Interviewer: The target is dihydroneopterin aldolase from Sutterellaceae: MTLEELQLSCRRIYIEDLRLLARLGIYPHEIAAAQEILISASVWVDKKPLGEDIENTVSYATLAEIARRIVRSHHFLVETVVEEMIREIRVLPGVRAGRVDCRKTHAVTGADASGVEEFFLNEQ

The starting design is a minibinder of 63 residues: GSSNIEFSEEVQKYIEAFKKVIKEAKENGSPFTKEKLESAAKFMKKRFGFSEEEVEEFLKELQ

In silico complex, binder last:
């Protein structure tokens, strides 16, 4: 499924720039102290009539809860946070594709942020 | 610090950092599991080339 096909046949449900404090990195100061990170996540789910039945769709609050829970634990790599989030969100009901982005806001002097972004496509 | 194995200054900084996060995790009701401690030791082994004795002493320092 291409991006154009996702845009035409799916709803995008997302959070953008969720600001969290996380112990993320390989340096002692990153292990010992939380730093500001930004997490964005998107899922593309089928465009079917939902009505008011919350059981038929993915809540963006669920995306935020997953992110908050994952970052409570220390992680050596930004990639690991992204991978753990993808593992959980790709199995949510109706998810055809998704994207996770995790950024450190203070890791590179002069940069507003640096981080890792990954897309996934659920086949079938 | 003052162990039988002489860890470098850089390793000692890691030990202090891990002690802090382990203490905070315990205080927040989510103590490090054995699996998490072993993951920290595996990271140190890969990064610093720890012997088995150094792995054991590192884990002892964190407990």
């Amino acid at each position: 499924m291409t991006l154009e096909e996702l845009q035409l046949s799916c709803r995008r449900i997302y959070i953008e720039d969720l600001r969290l404090l996380a112990r993320l990195g390989i340096y002692p100061h990153e292990i010992a102290a939380a730093q500001e990170i930004l997490i964005s996540a998107s899922v593309w789910v089928d465009k079917k009539p939902l009505g008011e039945d919350i059981e038929n769709t993915v809540s963006y609050a669920t995306l935020a809860e997953i992110a908050r829970r994952i970052v409570r634990s220390h992680h050596f790599l930004v990639e690991t946070v992204v991978e753990e989030m993808i593992r959980e969100i790709r199995v949510l009901p109706g998810v055809r594709a998704g994207r996770v982005d995790c950024r450190k806001t203070h890791a590179v002097t002069g940069a507003d942020a640096s981080g890792v972004e990954e897309f996934f496509l659920n086949e079938q | 610090g003052s162990s039988n194995i002489e860890f470098s200054e850089e390793v000692q900084k890691y030990i202090e950092a891990f002690k802090k996060v382990i203490k905070e995790a315990k205080e927040n009701g989510s103590p490090f599991t054995k699996e998490k401690l072993e993951s920290a030791a595996k990271f140190m082994k890969k990064r610093f080339g720890f012997s088995e004795e150094e792995v054991e002493e590192f884990l002892k320092e964190l407990q």

Which site are we discussing?

Designer: A patch made of the target's helical residues P28, I31 and A32 and its loop residues R23, I26, Y27, S73, H74 and F76. Every structure and every effect on binding here is a computed prediction, not a measurement.

Interviewer: The starting design has no reliable placement on the target, so F43, in the binder's second helix, has no assignable contacts. Would F43M hurt its grip?

Designer: No, predicted binding holds steady. The placement stays uncertain with methionine, so there is no interface to interpret. The start remains our reference, the design to beat.

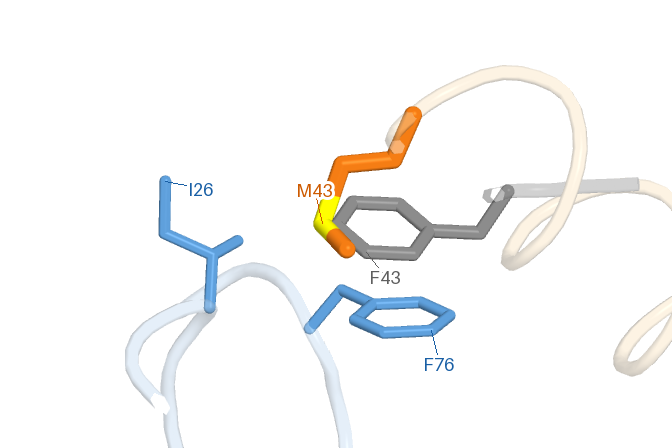
F43M is shown near target I26 and F76, with the old side chain gray, the new one orange and target residues blue. Here and below, any dashes link polar atoms that lie close in one sampled model; only those that persist from model to model count as bonds in the text.

Interviewer: Say we put K20F+E24Q into the first helix, where neither old residue has known partners. Gain, loss, or no real change?

Designer: No real change is predicted. Trading two charges for an aromatic ring and an amide leaves the binding mode unresolved, and neither mutation is kept.

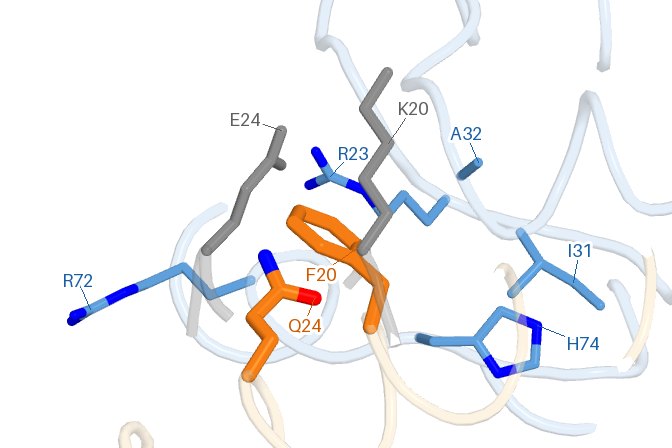
K20F+E24Q is shown with target R23, I31, A32, R72 and H74.

Interviewer: The contacts of K13, in the same helix, are equally unknown. Can K13R out-bind the reference?

Designer: No, the prediction is a tie. Arginine preserves the positive charge, and the binder still finds no definite position.

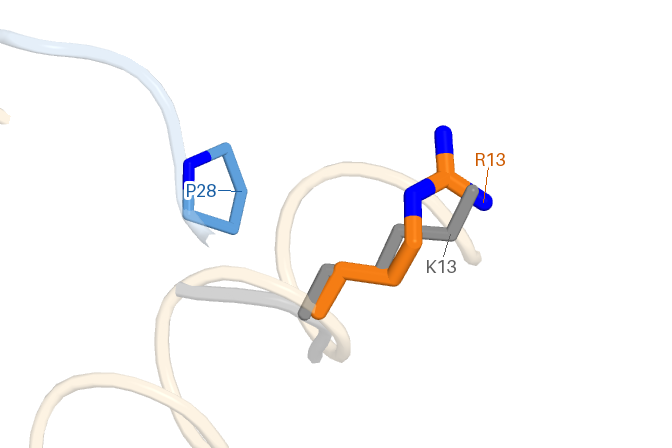
K13R is shown with target P28.

Interviewer: How does N28E+S39K compare with the reference? It changes one residue in each of the first two helices, neither with established contacts.

Designer: It is predicted to outperform the reference, and takes its place. The binder now has a defined position, with its K39 against target F76 and its E28 making no lasting contact. Lysine's hydrocarbon stretch may suit the aromatic ring, but the mutations arrive together, so neither can take the credit.

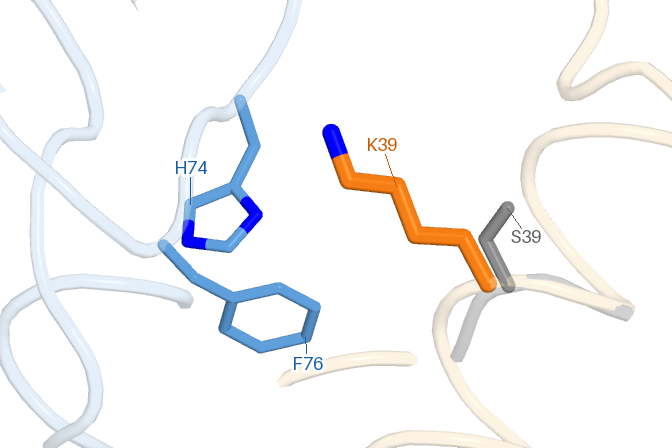
S39K is shown with target H74 and F76.

Interviewer: In this reference, binder F43 rests against target I26 and F76. Would F43A hurt the grip?

Designer: Yes, predicted binding weakens sharply, and the placement becomes uncertain again. A methyl group probably cannot fill the space the ring occupies beside those two hydrophobic residues.

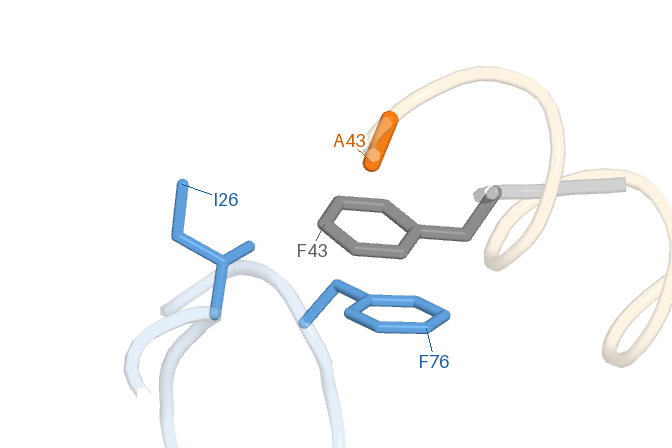
F43A is shown with target I26 and F76.

Interviewer: Suppose F43Y instead adds a hydroxyl to the ring that meets target I26 and F76. Gain, loss, or no real change?

Designer: A predicted loss, though smaller than with alanine. No dependable arrangement emerges, so I can only infer that the hydroxyl is too polar or takes too much room there.

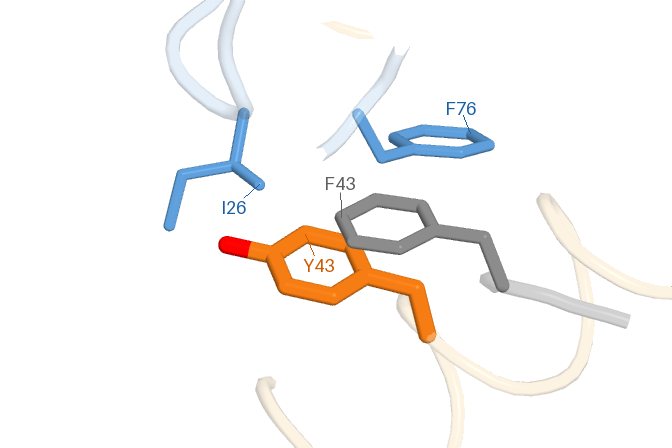
F43Y is shown beside target I26 and F76.

Interviewer: V21, in the binder's first helix, touches target I31. Can V21L out-bind the reference?

Designer: Yes, it is predicted to. Leucine keeps target I31 and also reaches R23 and H74, so its extra length probably fills space that valine leaves open. The reference now carries V21L+N28E+S39K.

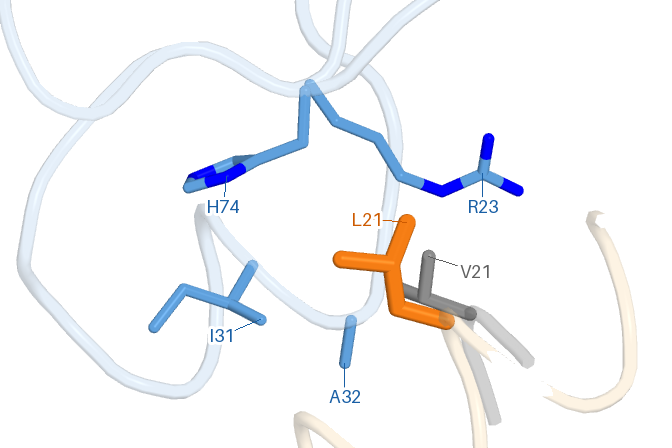
V21L is shown among target R23, I31, A32 and H74.

Interviewer: On that helix, K13 touches target P28, while Y14 lies against target P28 and I31 and hydrogen-bonds to the I26 backbone. How does K13I+Y14V compare?

Designer: It falls far short of the reference in predicted affinity and loses its defined placement. Valine can supply neither tyrosine's hydrogen bond nor its broad ring, which is a plausible cause, although K13I may contribute.

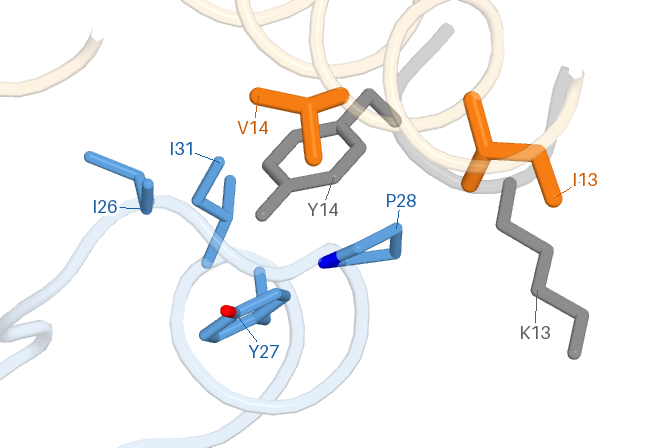
K13I+Y14V is shown with target I26, Y27, P28 and I31.

Interviewer: Would F43I, replacing the binder's ring against target I26 and F76, hurt the grip?

Designer: Yes, the predicted weakening is large. Yet isoleucine touches both residues, and binder K36 gains packing and hydrogen bonds with target H74. The contacts don't explain the loss; perhaps a branched side chain fits less well than a flat ring.

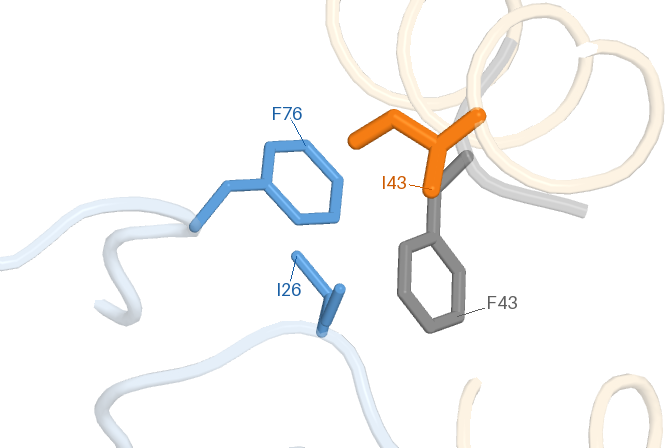
F43I is shown with target I26 and F76, with the old binder laid onto the new pose.

Interviewer: K36, in the binder's second helix, only grazes target S73. With K36S, is it gain, loss, or no real change?

Designer: No real change in modelled binding. Serine makes no consistent contact, which suggests that the lysine's light touch contributes little. The reference keeps K36.

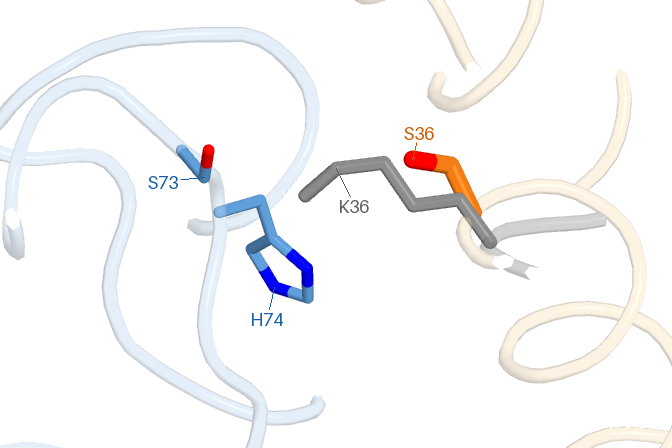
K36S is shown near target S73 and H74.

Interviewer: F18, in the binder's first helix, meets target I31 and F76. Can F18Y out-bind the reference?

Designer: No, it ties in the prediction and is not kept. Tyrosine holds target I31 but loses F76, while binder K39 regains a contact with F76 that the current reference lacks. The two shifts may offset each other.

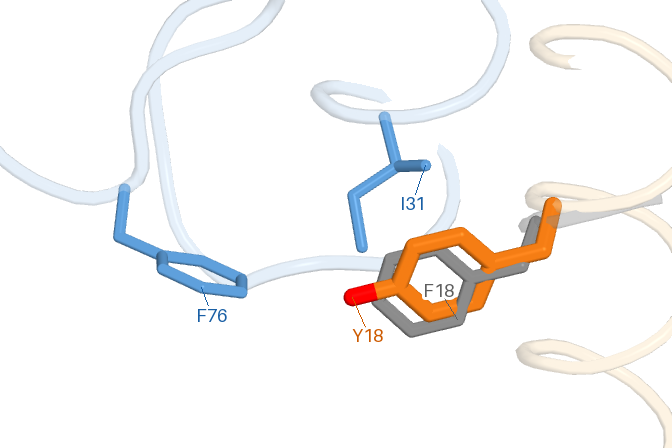
F18Y is shown with target I31 and F76.

Interviewer: How does F43K compare, with lysine replacing the ring that sits on target I26 and F76?

Designer: Its computed binding falls far below the reference's, and the mutant cannot be placed reliably. Burying a charge against hydrophobic side chains is costly, which probably compounds the loss of the ring.

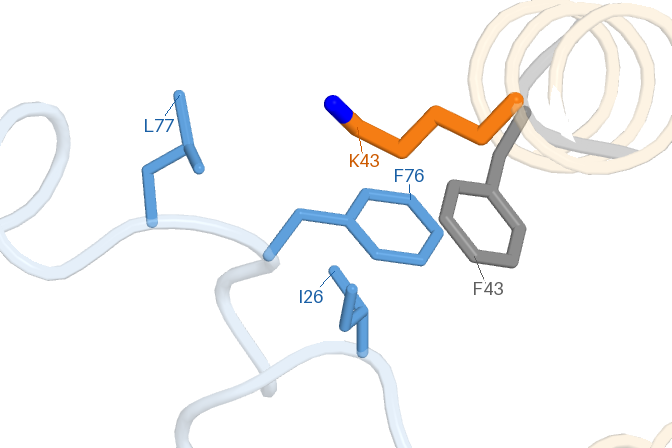
F43K is shown with target I26, F76 and L77.

Interviewer: A40, in the binder's second helix, just brushes target F76. Would A40Y hurt the grip?

Designer: Yes, binding is expected to be much weaker. Tyrosine does pack against target F76, so that contact alone doesn't account for it. One possibility is that this position needs a small residue to let the helix sit close.

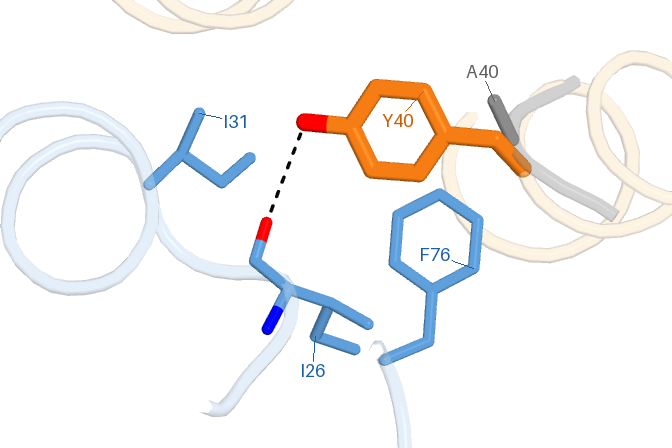
A40Y is shown with target I26, I31 and F76, with the old binder laid onto the new pose.

Interviewer: Take Y14F+F43L. Binder Y14 bonds to the target's I26 backbone and touches P28 and I31, while binder F43 meets target I26 and F76. Gain, loss, or no real change?

Designer: A large predicted loss. Both new residues keep their packing partners, but phenylalanine cannot make the backbone hydrogen bond. New hydrogen bonds from binder K36 to target H74, and binder K39 settling on target F76, do not compensate. The missing hydroxyl at 14, the missing ring at 43, or both could be responsible.

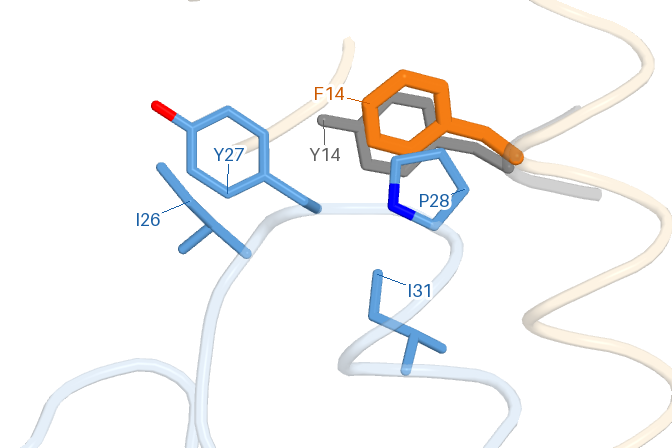
Y14F is shown with target I26, Y27, P28 and I31.

Interviewer: R47, in the binder's second helix, lightly touches target I26 and Y27. Can R47W out-bind the reference?

Designer: No, it is predicted to fall far short. Tryptophan lies against target I26 and L77, and binder K36 gains hydrogen bonds and packing with target H74. Those additions leave the loss unexplained, though the bulky ring might push the binder into a poorer fit.

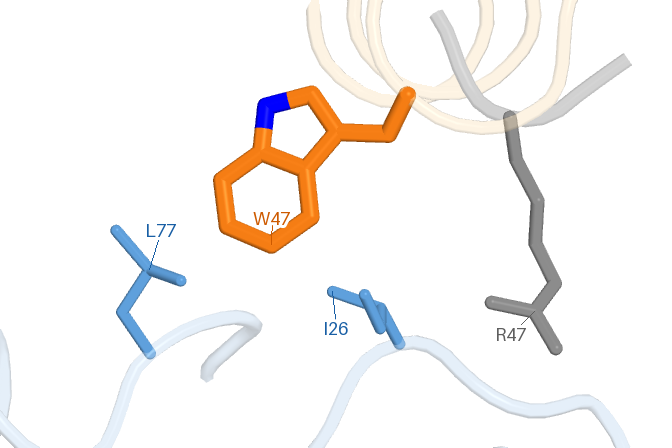
R47W is shown with target I26 and L77, with the old binder laid onto the new pose.

Interviewer: How does Y14D+S51T compare? Binder Y14 has its bond to the target's I26 backbone and its packing against P28 and I31; S51, in a binder loop, has no regular partner.

Designer: It falls far short in predicted affinity, with no trustworthy placement. Aspartate is short and charged, so it seems a poor substitute for tyrosine on this nonpolar surface. That is the likelier cause, but its effect is not separated from that of S51T.

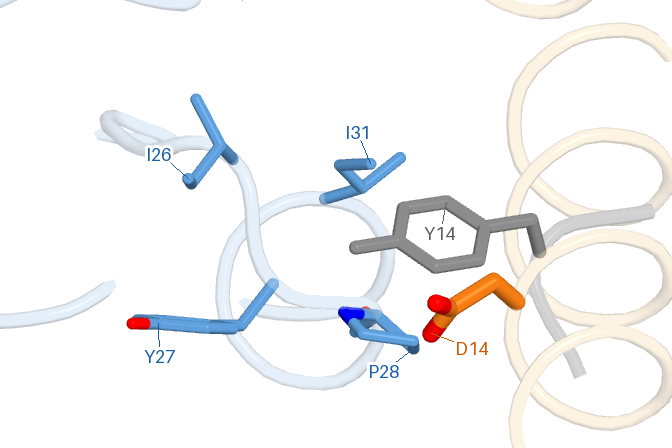
Y14D is shown with target I26, Y27, P28 and I31, with the mutant laid onto the earlier design's pose.

Interviewer: E24, in the binder's first helix, forms a salt bridge with target R23. Would E24D hurt the grip?

Designer: No, predicted binding improves, and E24D joins the reference. Aspartate keeps the salt bridge and also packs against target R23. The shorter side chain may hold the arginine more snugly, apparently enough to outweigh the positive charge of binder K20 now lying near it.

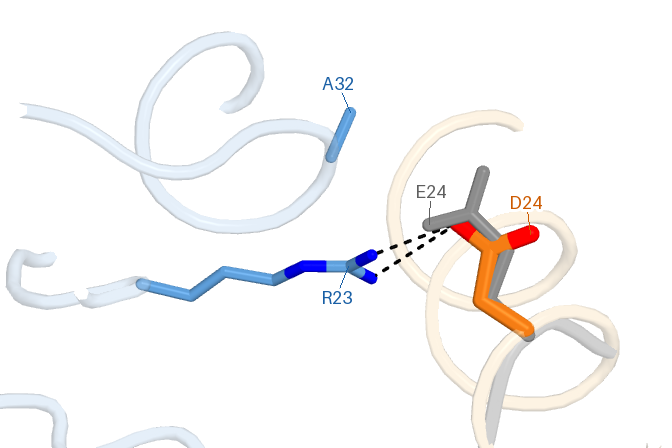
E24D is shown with target R23 and A32.

Interviewer: Binder L21 contacts target R23, I31 and H74, and binder K36 skims target S73. With L21I+K36S, is it gain, loss, or no real change?

Designer: A large loss is predicted. Isoleucine keeps the same partners and serine has no stable one, so the contacts offer little explanation. K36S alone is neutral in the previous reference, which points toward L21I, perhaps because branching next to the backbone alters the fit. A combined effect remains possible.

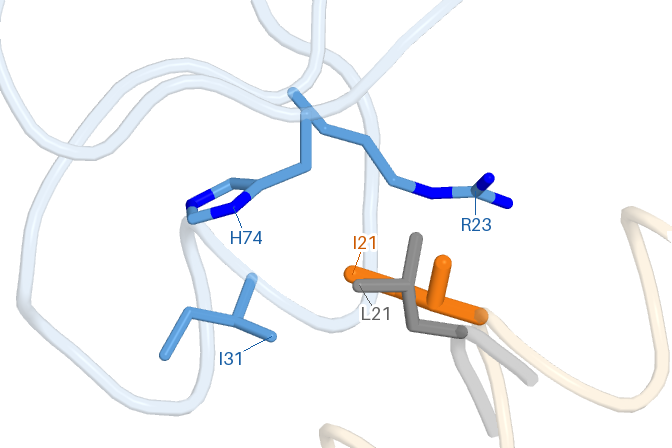
L21I is shown with target R23, I31 and H74.

Interviewer: Which design comes out best overall?

Designer: The one carrying V21L+E24D+N28E+S39K, which has a confidently modelled interface and is predicted to bind far better than the start: GSSNIEFSEEVQKYIEAFKKLIKDAKEEGSPFTKEKLEKAAKFMKKRFGFSEEEVEEFLKELQ

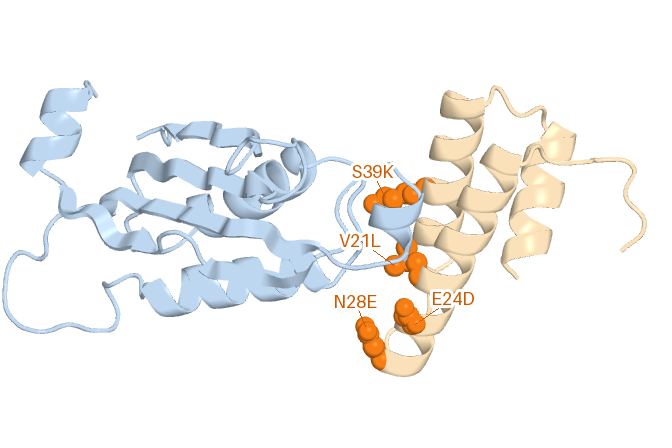
The whole final complex is shown with the target pale blue, the binder pale orange and the side chains that differ from the start as orange spheres.

Interviewer: What does this target want from a binder?

Designer: The predictions favor a closely fitted hydrophobic face with a few specific polar contacts. On the binder's first helix, that means tyrosine at 14, covering target I26, Y27, P28 and I31 and bonding to the I26 backbone. It also means leucine at 21, reaching target R23, I31 and H74, and aspartate at 24, paired with target R23. Around them, binder K13, A17 and K20 together cover target P28, I31 and A32. Binder F18 meets target I31 and F76, and tyrosine is tolerated in its place.

On the second helix, the predictions favor phenylalanine at 43 against target I26 and F76. N28E+S39K helps as a pair, although neither residue is a steady contact in the final complex.

Interviewer: And what should a design avoid?

Designer: Once the binder has a defined position, the predictions disfavor small, branched, hydroxyl-bearing or charged replacements for its F43, along with tyrosine at 40 and tryptophan at 47. Every mutant that replaces binder Y14 or L21 also fares badly, though each carries a second mutation. Several mutants add contacts and still lose predicted affinity, so side-chain shape appears to matter more here than simply touching more of the target.